# Shaping a nanobody against an HPF/RaiA family protein

The target is an HPF/RaiA family ribosome-associated protein from Burkholderiales, or possibly one domain of it.

Target sequence: MQVHFESHDLHGAQLRDLVLQRLTFAMRRVALHVPTARVQLTDINGPRGGIDKRCTLELRTEGAGTLVISATAARWREAFEHALARASRALTRAWQRSRSHPKNNKRLPLPSSD

Starting nanobody: QWQLVESGGGLVQAGGSLRLSCTASGFTVSSYNMAWYRQTAGNEREWVAFISFFGSTYYAKSVKGRFTISRDNAKNTVYLQMNSLKPEDTAVYYCATIPDGRFSETGADYWGQGTPVTVSS

Predicted structure:
Amino acid sequence: MQVHFESHDLHGAQLRDLVLQRLTFAMRRVALHVPTARVQLTDINGPRGGIDKRCTLELRTEGAGTLVISATAARWREAFEHALARASRALTRAWQRSRSHPKNNKRLPLPSSD
Amino acid sequence: QWQLVESGGGLVQAGGSLRLSCTASGFTVSSYNMAWYRQTAGNEREWVAFISFFGSTYYAKSVKGRFTISRDNAKNTVYLQMNSLKPEDTAVYYCATIPDGRFSETGADYWGQGTPVTVSS
């Protein structure tokens, strides 16, 4: 899996290795293959208080398309772990939907001529 | 109040090129995940290309290397440059937004009116 990490805040940037390790491990455990990910850490309210750290994950899948999902929290690591949990659930649900009714799967690219 | 207006479709010979435009009003395209879809007879919309709010681009396997999605933030417009067109690219092309937490292939929430493209052999 290729991972692109972006943080303009120095404290967020210190999480690079943790994010790479956790994300790689989590993506190996989902049934959908995720060859590429992007991670962005953003401070949405500046240095003062509240729930102002955002993690956005952009996950390219084989078969389900690209998922962009985010979470906010007071701390960088919490924002990342929340976004990762949401992503893992969404990927699991997408895999389950693609298996339950294959001929009813709206994602199958059938030409109008068939 | 949101509006997406596609333009630039038409009739073109196989091997030719077209550039589709999708101009937004009521919101800023760079703040959203944007996609192009197409629909042929048979009524299933097919994802074509995706540009994230990061600016990352992704393509359906059938169009990769031939189509390029881009945006111009000053014009609030998303483009689809279509090269080496084939008859199987004939469809109505739609611009759409993809909300947070949804997939590019199935998660479109808000659509334009569409612009028809016909590729003759």

The site centres on the target's strands, which carry Gln40, Thr56, Glu58, Arg60 and the stretch from Thr66 to Ser70. The target's loop residues Ala64 and Gly65 and its helical Arg86 lie alongside. The nanobody's CDR2 loop covers the strands, while CDR3 pairs its backbone with target Thr66 and Val68.

All structures and outcomes here are computed, and none has been tested by experiment. Numbering runs sequentially along each chain, without an antibody scheme, and residues belong to the nanobody unless marked as the target's. Each step modifies the incumbent, the best design so far, and is compared with it.

## The aromatic contacts of CDR2 and CDR3

Step 1. What happens with Phe54 to Leu and Phe103 to Ser?

Prediction: The pair is expected to enhance affinity greatly, and both substitutions enter the incumbent. Leu54 keeps the ring's contacts with target Gln40 and Thr56, though not Glu58. Phe103 lies against target Ala64, Leu67, Leu91 and Ala94, whereas Ser103 hydrogen-bonds to the backbone of target Ala64. The pose shifts, costing Tyr58 its packing against target Glu58 and Asp100 its bond to the target's Ser70 side chain. Smaller residues may let the loops settle better, but the contacts alone do not explain so large a gain.

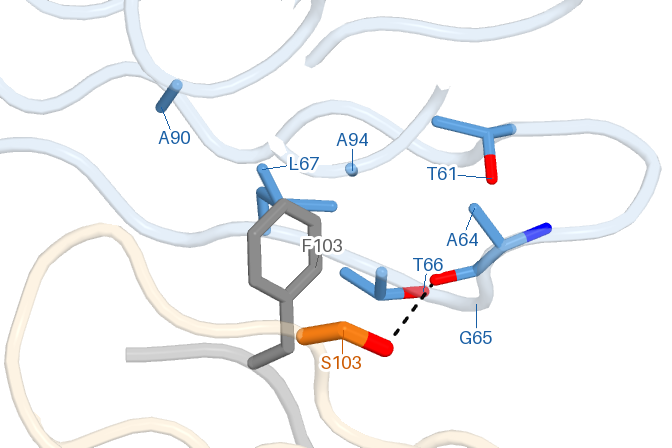
Phe103 to Ser near target Ala64, Leu67 and Ala94, with the old side chain gray, the new one orange and target residues blue. Dashes in these pictures mark polar contacts in a single prediction; the discussion ignores those that don't recur across predictions.

## CDR3 and its surroundings along the target strand

Step 2. How do Gly101 to Asn and Thr106 to Val fare?

Prediction: They are expected to reduce affinity sharply, so the incumbent stays. Gly101 bonds backbone to backbone with target Val68, while Thr106 only grazes target Arg97. The variant cannot be placed reliably, perhaps because a side chain at 101 disturbs that pairing.

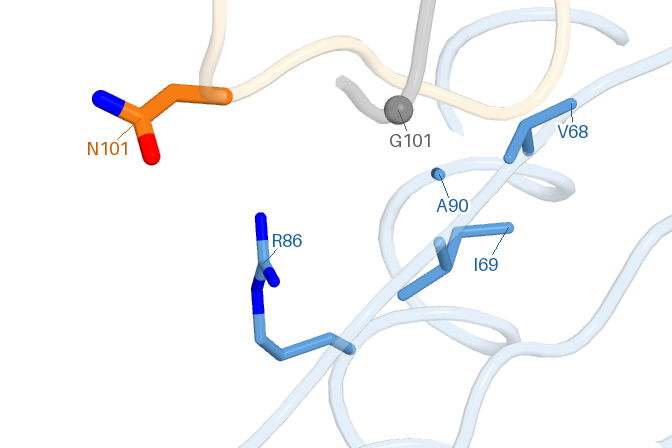
Gly101 to Asn, overlaid on the earlier pose near target Val68, Ile69 and Arg86.

Step 3. What about Phe50 to Met with Arg102 to Asn?

Prediction: A large reduction in affinity is expected, and neither is kept. Phe50 in CDR2 rests on target Thr66 and Val68, and Arg102 brushes target Thr66 and Leu67. Flexible methionine may replace a flat ring poorly, though no dependable pose shows this.

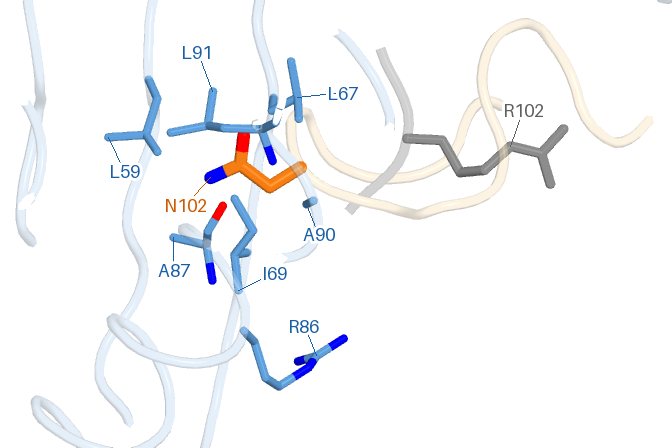
Arg102 to Asn, overlaid on the earlier pose near target Leu67, Ile69 and Ala90.

Step 4. Where do Ser104 to Lys and Glu105 to Asp lead?

Prediction: Expected affinity falls steeply, leaving the incumbent in place. Ser104 nestles against target Thr66 and bonds to its backbone through both main chain and hydroxyl, while Glu105 touches target Gly65. Lysine lacks that hydroxyl and aspartate has less reach, but their placement is uncertain.

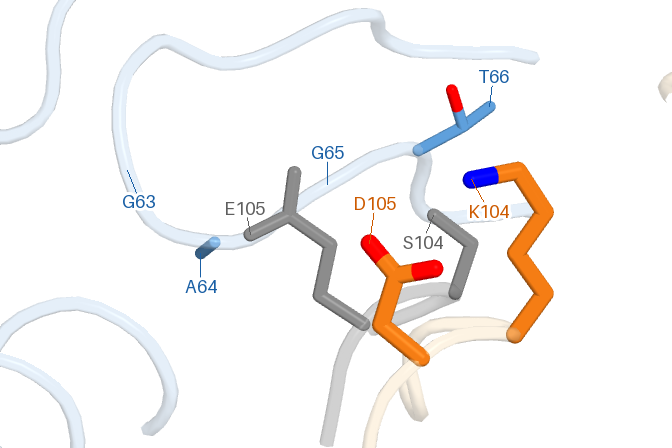
Ser104 to Lys and Glu105 to Asp beside target Gly65 and Thr66.

Step 5. What follows from Gly101 to Phe and Glu105 to Asn?

Prediction: These are expected to reduce affinity greatly and are dropped. No trustworthy pose emerges. A ring may crowd the backbone pairing with target Val68, and the shorter asparagine may miss target Gly65.

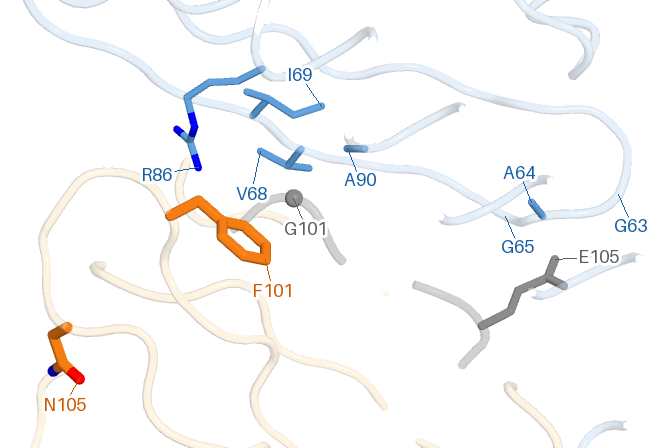
Gly101 to Phe and Glu105 to Asn, overlaid on the earlier pose near target Gly65 and Val68.

## CDR2 on the face of the strands

Step 6. How does the design respond to Phe53 to Tyr and Asp100 to Ser?

Prediction: Reduced affinity is expected, so the incumbent holds. Tyr53 keeps contact with target Thr56 and Val68 and adds a hydrogen bond to that threonine, but leaves target Arg54. Leu54 gains contact with target Glu58. Ser100 bonds to the backbone of target Val68, replacing aspartate's contacts with target Ile69, the Ser70 backbone and Arg86. Losing the salt bridge to that arginine plausibly outweighs the new bonds.

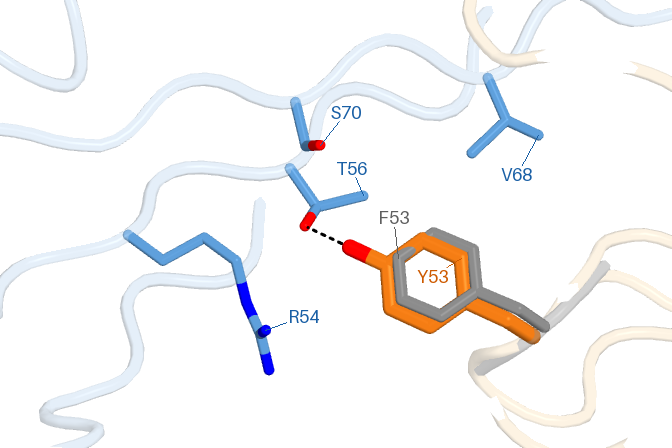
Phe53 to Tyr among target Arg54, Thr56 and Val68.

Step 7. What do Phe53 to Ile and Tyr58 to Ala do?

Prediction: They are expected to enhance affinity, and both are carried forward. Ile53 still covers target Thr56 and Val68, though not Arg54. Ala58 barely reaches target Arg60, giving up tyrosine's bond to target Glu58 and its packing against target Arg60 and Thr66. In exchange, Leu54 touches target Arg38 and bonds to it through its own backbone, and the Thr57 backbone bonds to target Arg60. Trimming the rings may let CDR2 sit closer, although neither substitution is tested alone.

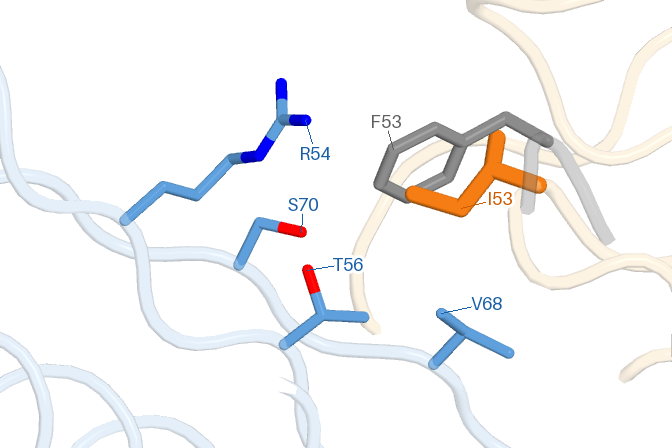
Phe53 to Ile among target Arg54, Thr56 and Val68.

Step 8. What comes of Ser52 to Ile and Ser56 to Asn?

Prediction: Affinity is expected to drop markedly, and both serines stay. Each bonds to target Glu58, and Ser56 also to target Arg38. The new pose is unresolved, but isoleucine's side chain cannot hydrogen-bond, and asparagine may be too long here.

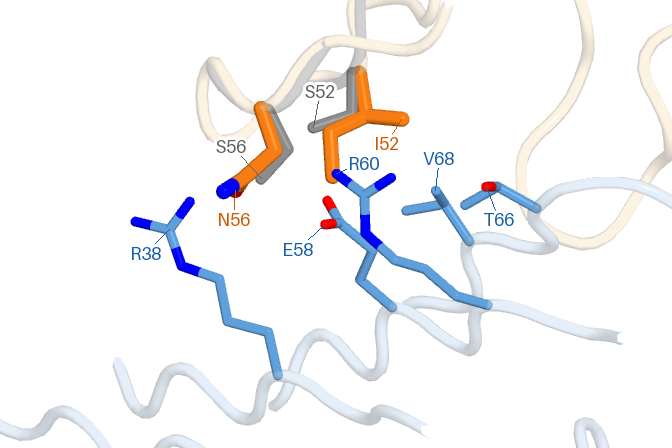
Ser52 to Ile and Ser56 to Asn, overlaid on the earlier pose near target Arg38 and Glu58.

## CDR3 beside target Gly65 and Thr66

Step 9. How do Ser104 to Gly and Glu105 to Asp compare with the incumbent?

Prediction: They are expected to reduce affinity strongly and are set aside. No reliable pose results. Glycine removes the hydroxyl that bonds to target Thr66, so smallness may not suffice, though Asp105 could also be responsible.

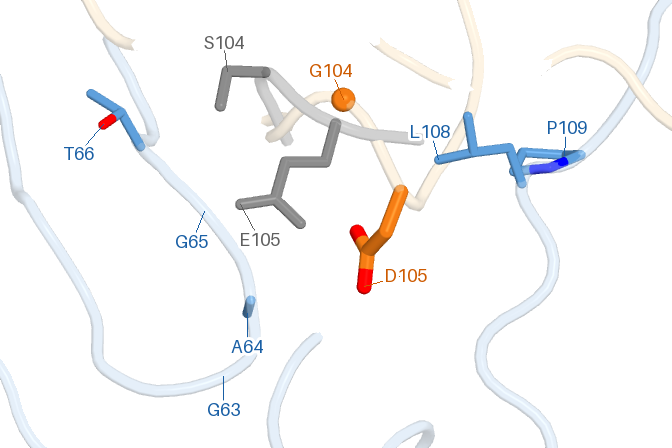
Ser104 to Gly and Glu105 to Asp, overlaid on the earlier pose near target Gly65 and Thr66.

Step 10. And Ser104 to Tyr with Thr106 to Pro?

Prediction: The incumbent remains, as much lower affinity is expected. Thr106 only skims target Leu108, but proline could constrain the loop, and tyrosine may not fit against target Thr66. The modelled complex is too uncertain to decide.

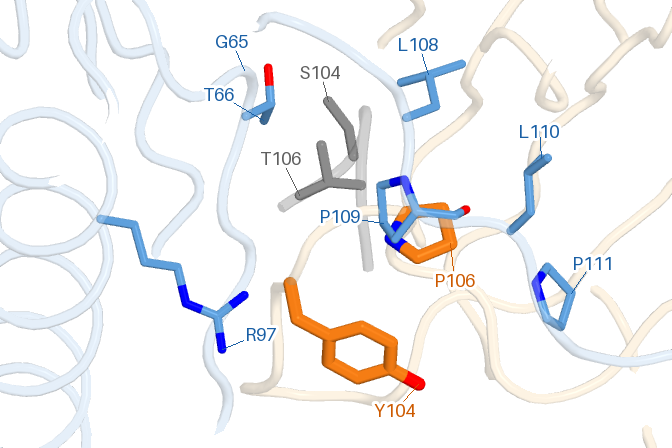
Ser104 to Tyr and Thr106 to Pro, overlaid on the earlier pose near target Thr66 and Leu108.

Step 11. What if Ser104 to Arg accompanies Glu105 to Asp?

Prediction: This pair is also expected to reduce affinity greatly and is discarded. No credible arrangement replaces the contacts with target Gly65 and Thr66. Because Asp105 also appears in steps 4 and 9, position 104 cannot take sole blame.

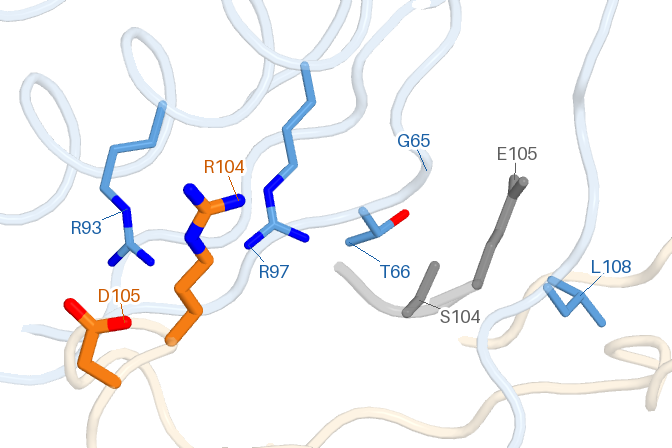
Ser104 to Arg and Glu105 to Asp near target Gly65, Thr66 and Arg97.

## Contacts with the target's charged residues

Step 12. What is the effect of Ser52 to Arg and Thr57 to Val?

Prediction: A steep loss of affinity is expected, so neither is adopted. Arginine could in principle pair with target Glu58, yet the variant has no convincing pose. Since Thr57 bonds to target Arg60 through backbone atoms that valine shares, bulk at 52 seems the likelier cause.

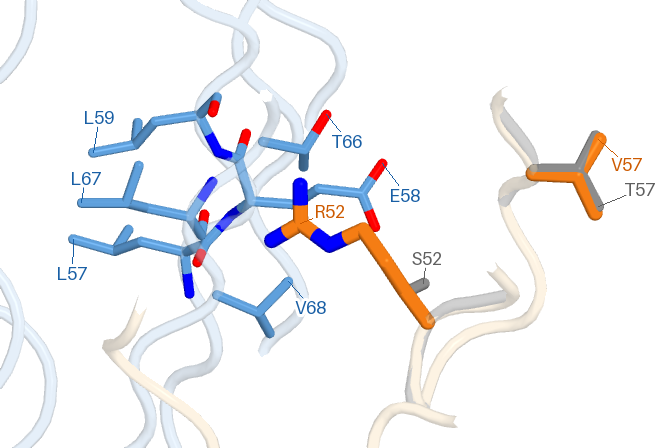
Ser52 to Arg and Thr57 to Val, overlaid on the earlier pose near target Glu58 and Val68.

Step 13. How about Asp100 to Gln and Thr106 to Ile?

Prediction: They are expected to reduce affinity severely, and the incumbent stands. The new contacts are uncertain. Thr106 has little contact to lose, while glutamine, like serine earlier, lacks the charge for a salt bridge with target Arg86, which may explain both results.

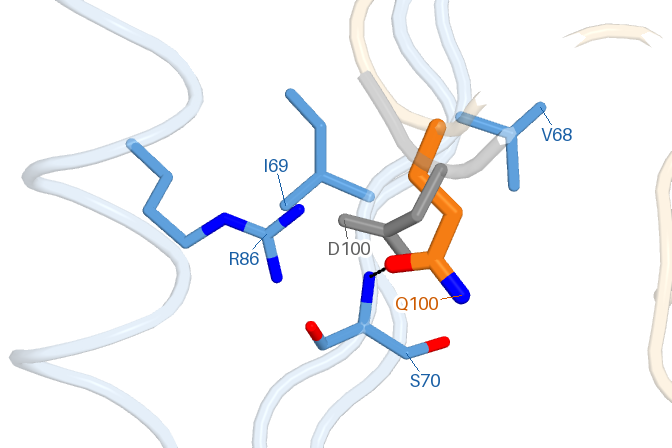
Asp100 to Gln beside target Ile69, Ser70 and Arg86.

## Around target Val68

Step 14. What results from Asn33 to Val and Gly101 to Trp?

Prediction: Expected affinity is far lower, and both are dropped. Asn33 in CDR1 leans on target Val68, the backbone partner of Gly101. Valine might suit that nonpolar neighbour, but tryptophan may obstruct the pairing, and no firm pose is found.

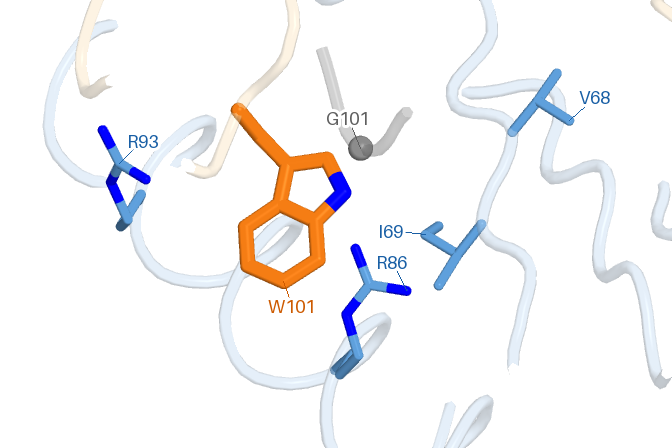
Gly101 to Trp, overlaid on the earlier pose near target Val68, Ile69 and Arg86.

Step 15. What of Asn33 to Thr and Gly101 to Glu?

Prediction: Again a large reduction in affinity is expected, with no change of incumbent. The contacts around target Val68 cannot be resolved. Any attraction between glutamate and target Arg86 appears insufficient to compensate.

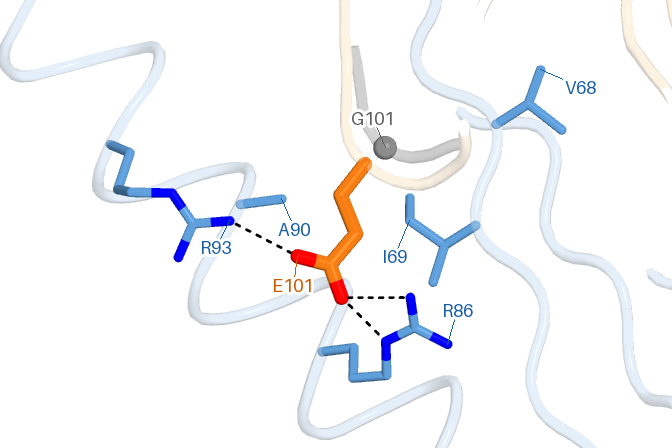
Gly101 to Glu near target Val68, Arg86 and Arg93.

Step 16. How do Ile53 to Leu and Gly101 to Ser perform?

Prediction: Though chemically modest, they are expected to reduce affinity sharply and are not retained. The pose is unreliable. Leucine alters the shape offered to target Thr56 and Val68, and even serine may be too much at 101.

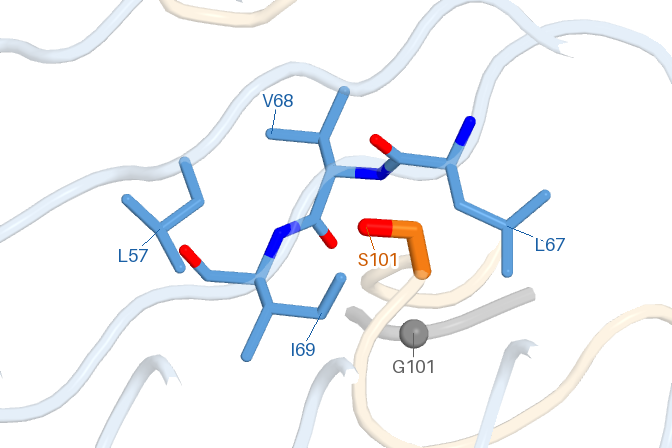
Gly101 to Ser, overlaid on the earlier pose near target Leu67, Val68 and Ile69.

## Across CDR2 and CDR3

Step 17. What happens with Leu54 to Phe and Ser104 to Gln?

Prediction: Much weaker binding is expected, so the incumbent continues. Phe54 touches the same target residues as leucine but loses the backbone bond to target Arg38. Gln104 meets target Gly65 and still bonds to target Thr66, but without the main-chain pairing. As the pose shifts, Ser103 gains contact with target Gly65 through Leu67, while Ile53 leaves target Thr56, Ser56 loses its bond to target Arg38, and Glu105 leaves target Gly65. Both loops seem less well seated.

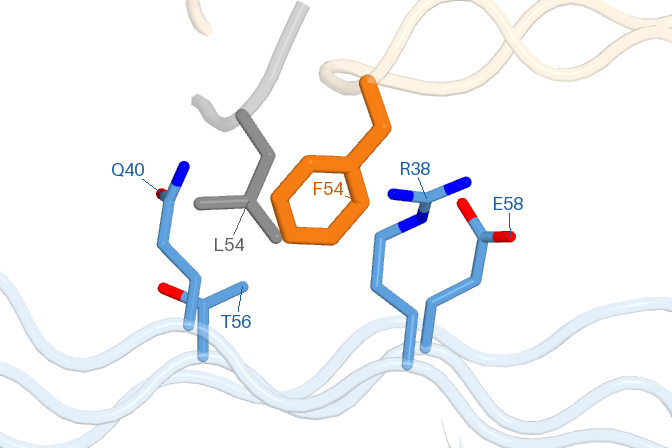
Leu54 to Phe among target Arg38, Gln40, Thr56 and Glu58.

Step 18. Where do Ile53 to Asp and Arg102 to His take the design?

Prediction: They are expected to reduce affinity greatly and are rejected. No dependable structure emerges. Arg102 makes only glancing contact, so placing a charge at 53 against the target's nonpolar Val68 may be the greater cost.

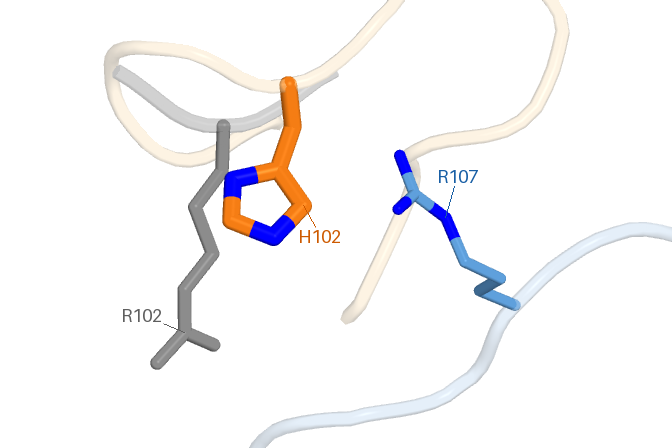
Arg102 to His near target Arg107.

Step 19. What do Gly101 to Ala and Arg102 to Phe bring?

Prediction: A large fall in affinity is expected, and the incumbent is unchanged. Even a methyl group may upset the pairing with target Val68, although without a reliable pose the new ring at 102 remains a suspect too.

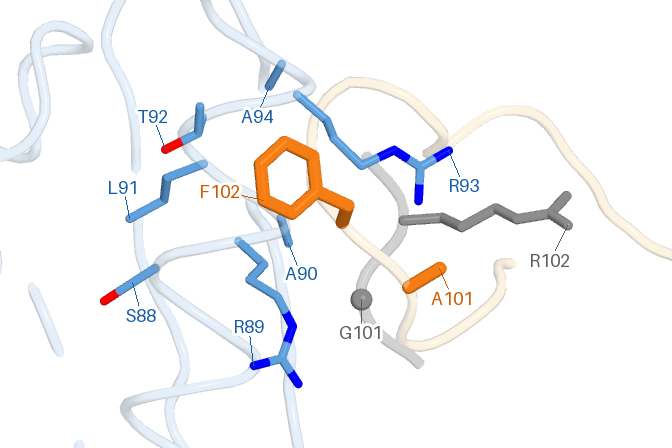
Gly101 to Ala and Arg102 to Phe, overlaid on the earlier pose near target Ala90, Arg93 and Ala94.

## The whole interface

The best design is the incumbent from step 7, carrying Phe53 to Ile, Phe54 to Leu, Tyr58 to Ala and Phe103 to Ser. Its predicted affinity is far above that of the starting nanobody. Its confidently modelled interface also includes framework contacts, Arg45 with target Leu110 and Pro111, and Trp111 with target Pro111.

Best sequence: QWQLVESGGGLVQAGGSLRLSCTASGFTVSSYNMAWYRQTAGNEREWVAFISILGSTAYAKSVKGRFTISRDNAKNTVYLQMNSLKPEDTAVYYCATIPDGRSSETGADYWGQGTPVTVSS

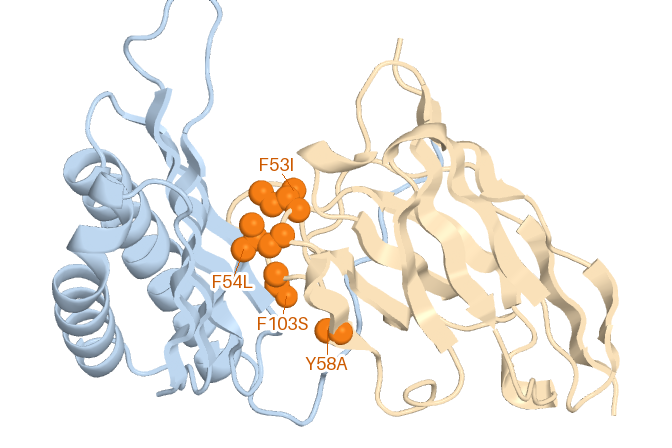
The final complex, with the target pale blue, the nanobody pale orange and side chains that differ from the start as orange spheres.

In CDR2, the predictions favor aliphatic side chains, with Ile53 over target Thr56 and Val68 and Leu54 beside target Arg38 and Gln40, together with a small residue at 58. They also favor keeping the short hydroxyl side chains of Ser52 and Ser56 for target Glu58, and the Phe50 ring against target Thr66.

In CDR3, they favor backbone pairing through Gly101 and Ser104, a negative charge at 100 for target Arg86, a small polar residue at 103, and Glu105 beside target Gly65. They argue against any side chain at 101, replacing Ser104, bulk at 52 and a negative charge at 53. Because every step changes two positions, each of these preferences is an inference from paired substitutions.